# Antibody interface review: Histophilus somni peptide deformylase

The target is peptide deformylase from Histophilus somni: MALLNVLIYPDERLKTVAEPVSVFDEELQTFIDNMFETMYHEEGIGLAATQVNVHKRIITIDIEGTKENQIVLINPKILESFGETGIEEGCLSLPGLRGFVPRKETVKVKAQNRQGEEFMLDADGLLAICIQHEIDHLNGIVFADHLSPLKRQRMKEKLLKLQKQIAKNR

Starting Fv, with heavy (HC) and light (LC) chains each numbered sequentially: VH: QVQLVQSGAEVKKPGSSVKVSCKASGYTSTSSEANWVRQAPGQGLEWMGWIQPYVNMYYYNPKFKGRVTITADKSTSTAYMELSSLRSEDTAVYYCARSERRRPFDYWGQGTTVTVSS VL: DIVMTQSPDSLAVSLGERATINCRSSQSLLDITGNNLVEWYQQKPGQPPKLLIYKASNRASGVPDRFSGSGSGTDFTLTISSLQAEDVAVYYCFHNLKTPFTFGGGTKVEIK

Predicted complex (target, then binder):
Amino acid sequence: MALLNVLIYPDERLKTVAEPVSVFDEELQTFIDNMFETMYHEEGIGLAATQVNVHKRIITIDIEGTKENQIVLINPKILESFGETGIEEGCLSLPGLRGFVPRKETVKVKAQNRQGEEFMLDADGLLAICIQHEIDHLNGIVFADHLSPLKRQRMKEKLLKLQKQIAKNR
Amino acid sequence: QVQLVQSGAEVKKPGSSVKVSCKASGYTSTSSEANWVRQAPGQGLEWMGWIQPYVNMYYYNPKFKGRVTITADKSTSTAYMELSSLRSEDTAVYYCARSERRRPFDYWGQGTTVTVSS
Amino acid sequence: DIVMTQSPDSLAVSLGERATINCRSSQSLLDITGNNLVEWYQQKPGQPPKLLIYKASNRASGVPDRFSGSGSGTDFTLTISSLQAEDVAVYYCFHNLKTPFTFGGGTKVEIK
């Protein structure tokens, strides 16, 4: 089991638009397992493959963190959305930072599971917000991109300072 | 020890809709799928679709061309199958089936007879 | 859609004799983990189906040892080693490899 390296904003690789998955093989299964391990190790509820520098349309979600209700969304597409909501969002690629992002309250999503089977998912609440957050990652968008330019710049500065401190081998 | 109890028999006119319920008693896994299967008189079994109620994931057999809707109410442990625009060919026994986890169909309801006639 | 073809349509077997039911799929039912995603169901008159076999060869809980499943890829067999009176039923194969899931046409087993 391998922990994957999570990219930290403002890393340019977070801006890459992911490509569809067409091959559902054992390598994909191993990668998905590693995404879940990384997500749990980092104490996250969602992770997009873009965040670990893999440019495929793959999302892992576990809202409750119990490993009993793991959700995999491959090639997800929001078909319908309704209502308005928002919370203070966090992200594994923006550690220690939070920001309010307006989101749709409910979404209807078409996706494939890890075996390549198509399904529909009608989501609301935290799950709907998480899905929209993770799909943004697949499109090269982080939650900071929804904030004012001033807030975004302050977040960028905080994260660059944090990365410099981590990089110091003292 | 899961038991599935379905709603009673229905007689419907062509063009109307029917909604069959299936209540689970006993424990069920949050990853369990509720499936719907029908059987016309003297015919074989036909799979209609599934729902995973905890996360509201579902799939409907395209053969029914959007006439099938499968829903669930987690608070009452009840799954529902609604078939719209009924035709005489929809006369069948409708079964719900659930898996212990994801698959196979470990538990079956008693069946609900739906008769479509004018 | 994956087509499941059962043979024979009906089968008459003497008590205590072997009954063999065949199921062929239009595509391989082997998944990427090495499991053949085939199930067998028994249905007696006026009753819902009952699971006998899953993943081609695994007996479900409470199913007598006389029922066994075998096969791989596209060709699968349900065997009743010593037919009992209570085994008179229609038997269906079923796949859940990928949606839509489909049943075979059924095989009626009778006492000769």

All structures and effects here are computational predictions, judged at the interface rather than measured.

## The HC CDR2 strand pairing and the Glu117 region

HC Y58H + LC I32T is predicted to destabilize the complex greatly. In the starting design, the first parent, HC Tyr58 pairs backbones with target Met120, hydrogen-bonds to target Lys108 and Asp122, and rests against Met120 and Asp122. LC Ile32 lies against target Asp25 and Gln29. The variant cannot be placed reliably on the target, so its contacts are unknown. Histidine may lack the reach of tyrosine, but neither replacement is tested alone.

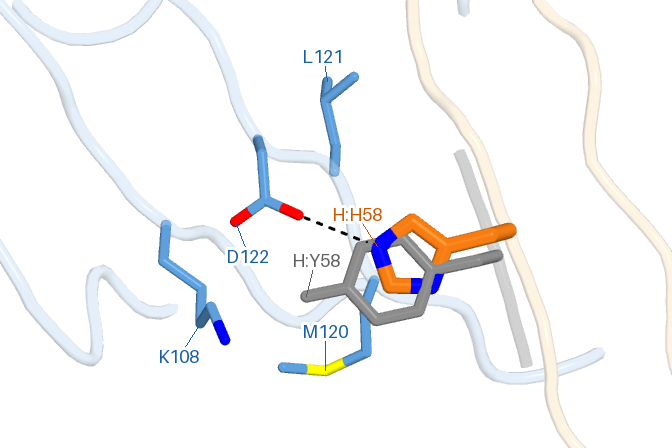
HC Y58H beside target Lys108, Met120 and Asp122, with the old side chain gray, the new one orange and target residues blue. In every panel, a dashed line is a polar contact in that particular model; only those that persist from model to model count as bonds in the text.

With HC R103T + LC I32V, predicted affinity falls. HC Arg103 forms a salt bridge with target Glu117, whereas the short, neutral threonine finds no lasting contact. LC Val32, one carbon smaller than isoleucine, keeps target Asp25 but loses Gln29. The missing charge pair is a plausible cause.

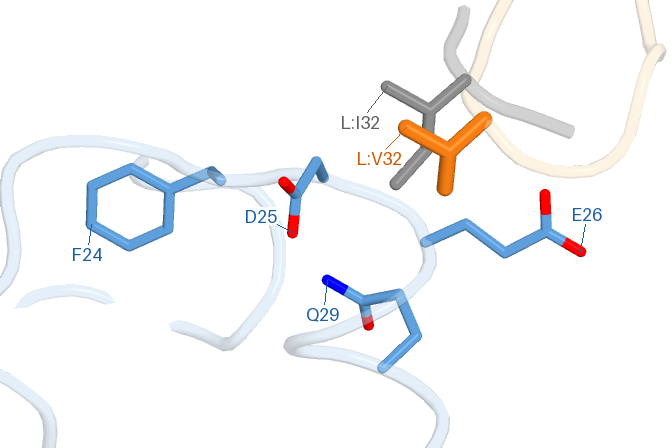
LC I32V near target Asp25, Glu26 and Gln29.

LC T33K + LC T99H is superior by the score and becomes the parent. LC Thr99 only grazes target Glu117 and Glu118, while histidine reaches the Glu118 backbone with a hydrogen bond. LC Thr33 has no consistent partner, and lysine merely brushes target Glu26. The new hydrogen bond seems the likelier contributor, although added positive charge may also suit this acidic surface.

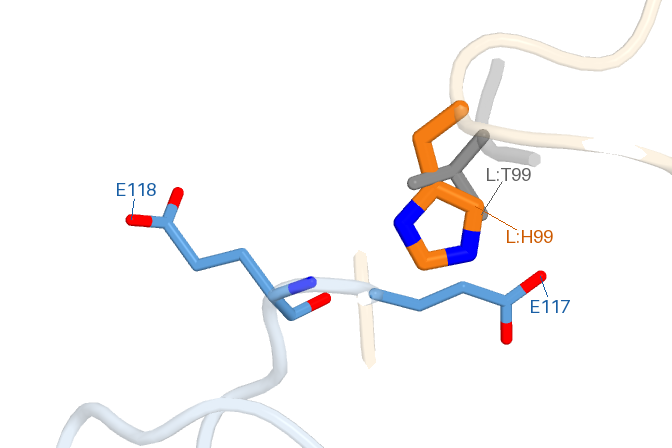
LC T99H beside target Glu117 and Glu118.

## The target's Glu64–Asn69 loop and Phe119

Predicted affinity falls for HC T30Q + HC W50L + LC H99Y. HC Thr30 hydrogen-bonds to target Asn69 and the Glu68 backbone; the longer glutamine bonds to target Glu64 instead, while HC Gln52 picks up Asn69. Leucine loses the contact that the broad HC Trp50 ring makes with target Phe119. LC Tyr99 trades the bond to target Glu118 for packing and a backbone hydrogen bond at Glu117. LC Lys98 also meets Glu117, and HC Tyr59 leaves Glu118. Apparently the new contacts do not repay the losses.

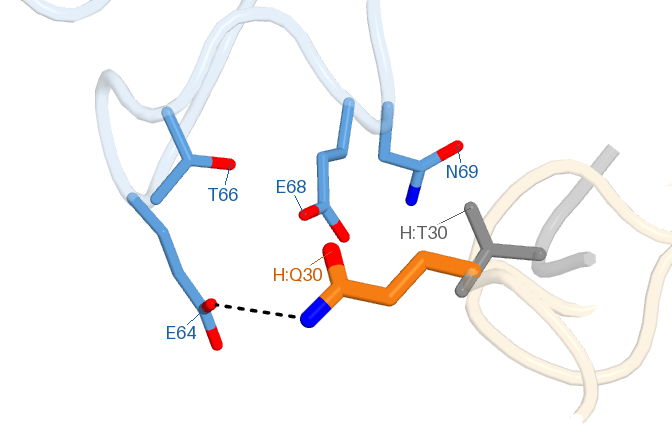
HC T30Q with target Glu64, Glu68 and Asn69.

The variant HC Y54F + HC Y59I is inferior to the parent by the score. HC Tyr54 hydrogen-bonds to target Glu64 and Asn69, but phenylalanine, lacking the hydroxyl, only rests against them. At HC position 59, contact moves from target Glu118 to Phe119, which HC Trp50 no longer meets. HC Thr30 also loses part of its hold on the loop. Despite gains at HC Gln52, HC Asn56 and LC His99, the result may reflect a preference for a hydrogen-bond donor at HC position 54.

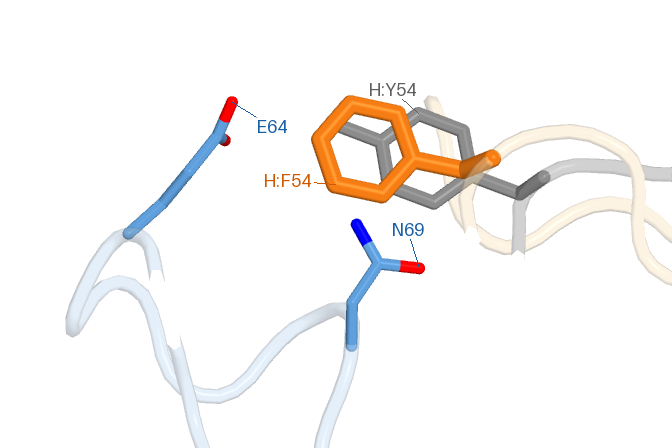
HC Y54F next to target Glu64 and Asn69.

For HC Y54E + HC R103Y + LC K33R, predicted affinity falls sharply. HC Glu54 still touches target Asn69 but gives up tyrosine's hydrogen bonds and puts a negative charge near target Glu64. HC Tyr103 offers nothing in place of the salt bridge to target Glu117, and LC Arg33, like lysine, hardly reaches target Glu26. Repulsion added to a lost charge pair could explain the size of the drop.

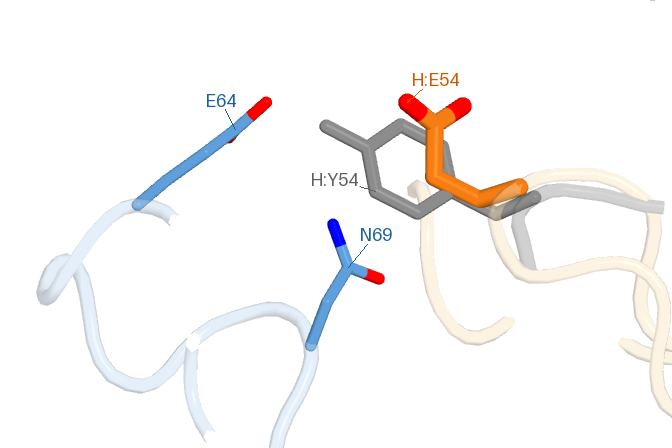
HC Y54E with target Glu64 and Asn69.

## The CDR3 loops and the target's acidic side chains

HC R103I + LC K33R is predicted to destabilize the complex. Here LC Arg33 turns lysine's glancing contact with target Glu26 into a salt bridge, but HC Ile103 cannot keep the bridge to target Glu117. Loop contacts also shift, away from HC Thr30 and toward HC Gln52 and Tyr54. Threonine, tyrosine and isoleucine at HC position 103 all accompany setbacks, which suggests that its charge is useful, though it never changes alone.

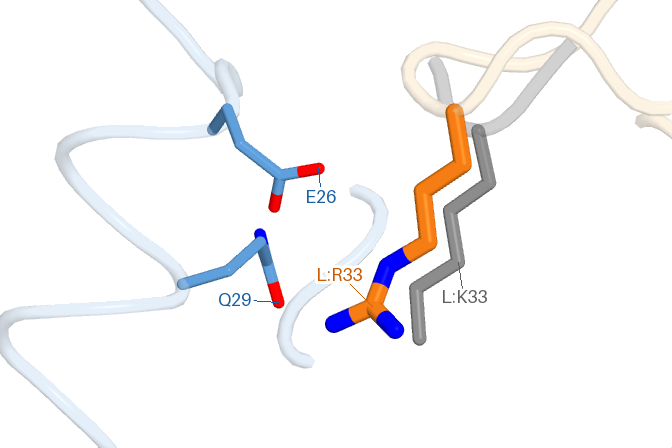
LC K33R near target Glu26 and Gln29.

The pair HC N56K + LC H99R is inferior by the score. HC Lys56 retains the backbone pairing with target Asp122 but lacks asparagine's additional bond to that backbone. LC Arg99 keeps the bond to target Glu118 and adds packing and a salt bridge at Glu117. Meanwhile, HC Trp50 loses target Phe119, and HC Thr30 loosens on target Glu68 and Asn69. An extra salt bridge evidently does not guarantee a net gain.

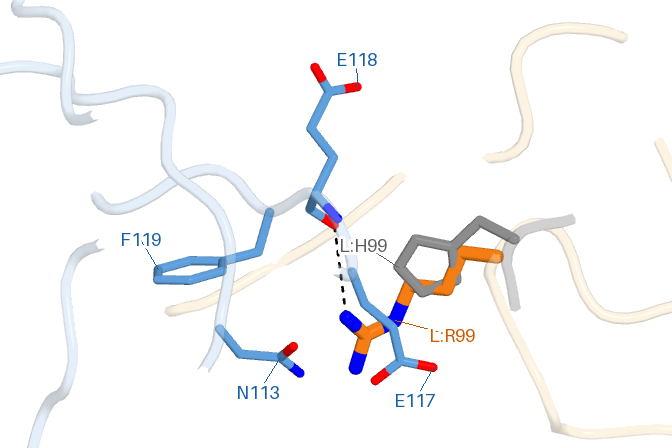
LC H99R among target Glu117, Glu118 and Phe119.

With HC R101K + LC F101Y, predicted affinity rises, and both replacements pass into the parent. LC Phe101 only skims target Glu117; tyrosine settles against it and forms a hydrogen bond, presumably through the added hydroxyl. LC His99 gains a backbone bond to the same glutamate. HC Lys101 just reaches target Glu68, where arginine has no persistent contact. The HC Arg103 salt bridge disappears, along with some HC Thr30 contacts, so the LC bonds may be compensating.

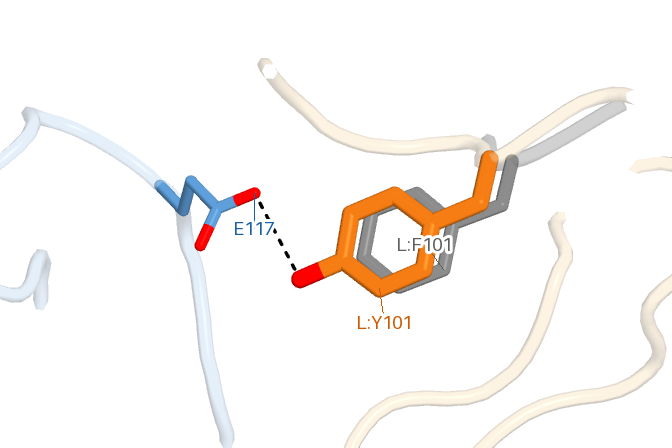
LC F101Y beside target Glu117.

## The target's Glu117–Asp122 strand

HC N56V + HC Y59F + HC R102F is predicted to destabilize the complex relative to this parent. HC Val56 preserves the backbone pairing with target Asp122, and HC Phe59 lies against target Glu118 as tyrosine does. The clear difference is at HC position 102, where phenylalanine loses arginine's salt bridge to target Glu117 and finds no other partner. That loss is the most likely explanation.

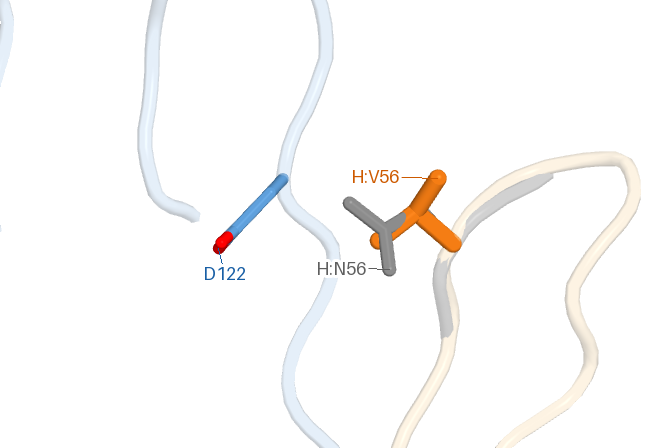
HC N56V next to target Asp122.

HC T30S + HC N56Y leaves predicted affinity essentially unchanged, and the parent stays. Serine retains a hydroxyl and, like threonine, bonds to target Asn69. HC Tyr56 keeps the backbone pairing with target Asp122 and adds packing there without evident benefit. This pairing survives with asparagine, lysine, valine and tyrosine, as befits a main-chain interaction.

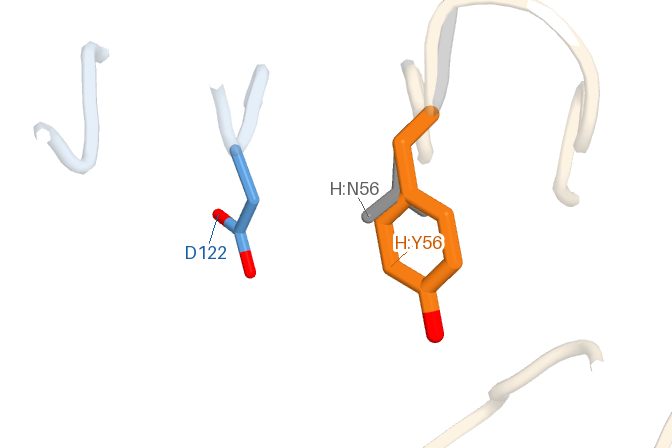
HC N56Y beside target Asp122.

The combination HC S31T + HC Y59R + LC Y101R is far inferior by the score. In the parent, HC Ser31 sits at the fringe of target Glu68 and Asn69, HC Tyr59 leans on target Glu118, and LC Tyr101 bonds to target Glu117. No dependable binding arrangement emerges, so new contacts cannot explain the result. Flexible arginines may be poor substitutes for these rings, even beside acidic residues.

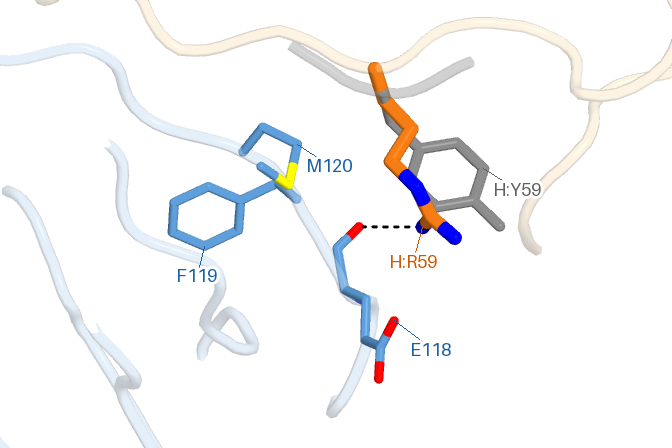
HC Y59R with target Glu118, Phe119 and Met120.

## The HC CDR2 tip at target Asn69 and Ile71

Predicted affinity falls steeply with HC Y54L + LC Y101K. HC Tyr54 has only slight contact with target Asn69 in this parent, and leucine fits against it more closely. LC Lys101, however, loses tyrosine's packing and hydrogen bond at target Glu117. The bonds from LC His99 to Glu117 and from HC Thr30 to target Asn69 also vanish. Both variants with a basic residue at LC position 101 fare badly, suggesting that charge cannot stand in for tyrosine's fit.

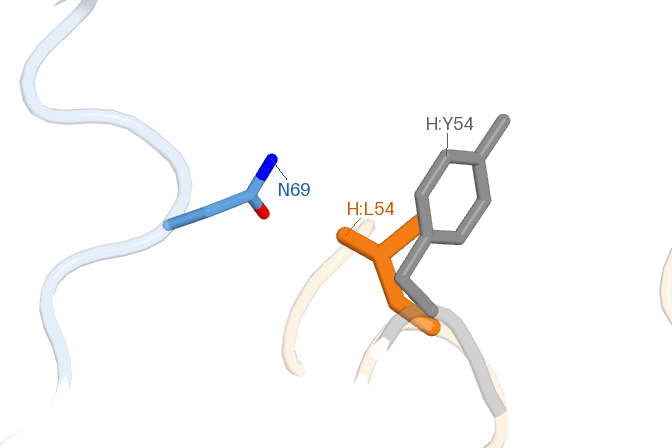
HC Y54L next to target Asn69.

HC Y54H + HC V55L + LC I32V is predicted to stabilize the complex and is carried forward. HC His54 hydrogen-bonds to target Glu64 and sits more snugly against Asn69 than tyrosine. HC Leu55 keeps valine's hydrophobic contact with target Ile71 and extends to Asn69. HC Thr30 and HC Lys101 gain hydrogen bonds to target Glu68. LC Val32 again keeps target Asp25 and loses Gln29, so the gain probably comes from the HC's closer fit to the loop, though no replacement is isolated.

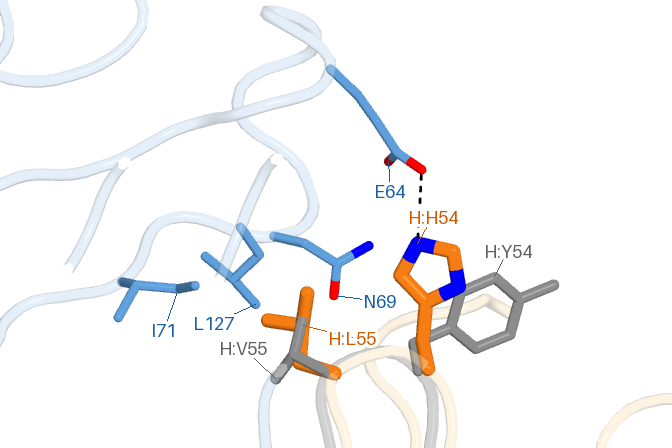
HC Y54H + HC V55L with target Glu64, Asn69 and Ile71.

## The whole interface

The best design carries HC Y54H + V55L + R101K and LC I32V + T33K + T99H + F101Y. It is far superior to the start by the score, and its interface is predicted with confidence.

Final sequence: VH: QVQLVQSGAEVKKPGSSVKVSCKASGYTSTSSEANWVRQAPGQGLEWMGWIQPHLNMYYYNPKFKGRVTITADKSTSTAYMELSSLRSEDTAVYYCARSEKRRPFDYWGQGTTVTVSS VL: DIVMTQSPDSLAVSLGERATINCRSSQSLLDVKGNNLVEWYQQKPGQPPKLLIYKASNRASGVPDRFSGSGSGTDFTLTISSLQAEDVAVYYCFHNLKHPYTFGGGTKVEIK

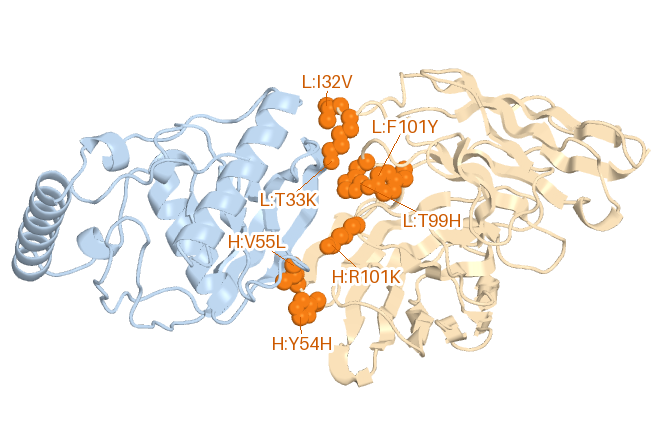
The final complex, with the target pale blue, the binder pale orange and side chains that differ from the start as orange spheres.

The predictions favor a binder that holds both the target's Glu117–Asp122 strand and its Glu64–Asn69 loop. Along the strand, HC Tyr58 and the backbone of HC position 56 supply the pairing, while HC Trp50, Met57 and Tyr59 provide bulky packing against target Glu118, Phe119 and Leu121. Around target Glu117, the favored set is a positive HC Arg102 with hydrogen-bonding rings at LC His99 and Tyr101. HC Arg103 seems worth keeping, even though its salt bridge does not persist.

At the loop, the predictions favor a small hydroxyl side chain at HC position 30, a donor such as histidine at 54, a hydrophobic leucine at 55 and lysine at 101. They disfavor an acid facing target Glu64, neutral residues in place of HC Arg102 or Arg103, smaller substitutes for HC Trp50 or Tyr58, and basic residues at LC position 101. Because every variant combines replacements, these preferences for individual positions remain inferences.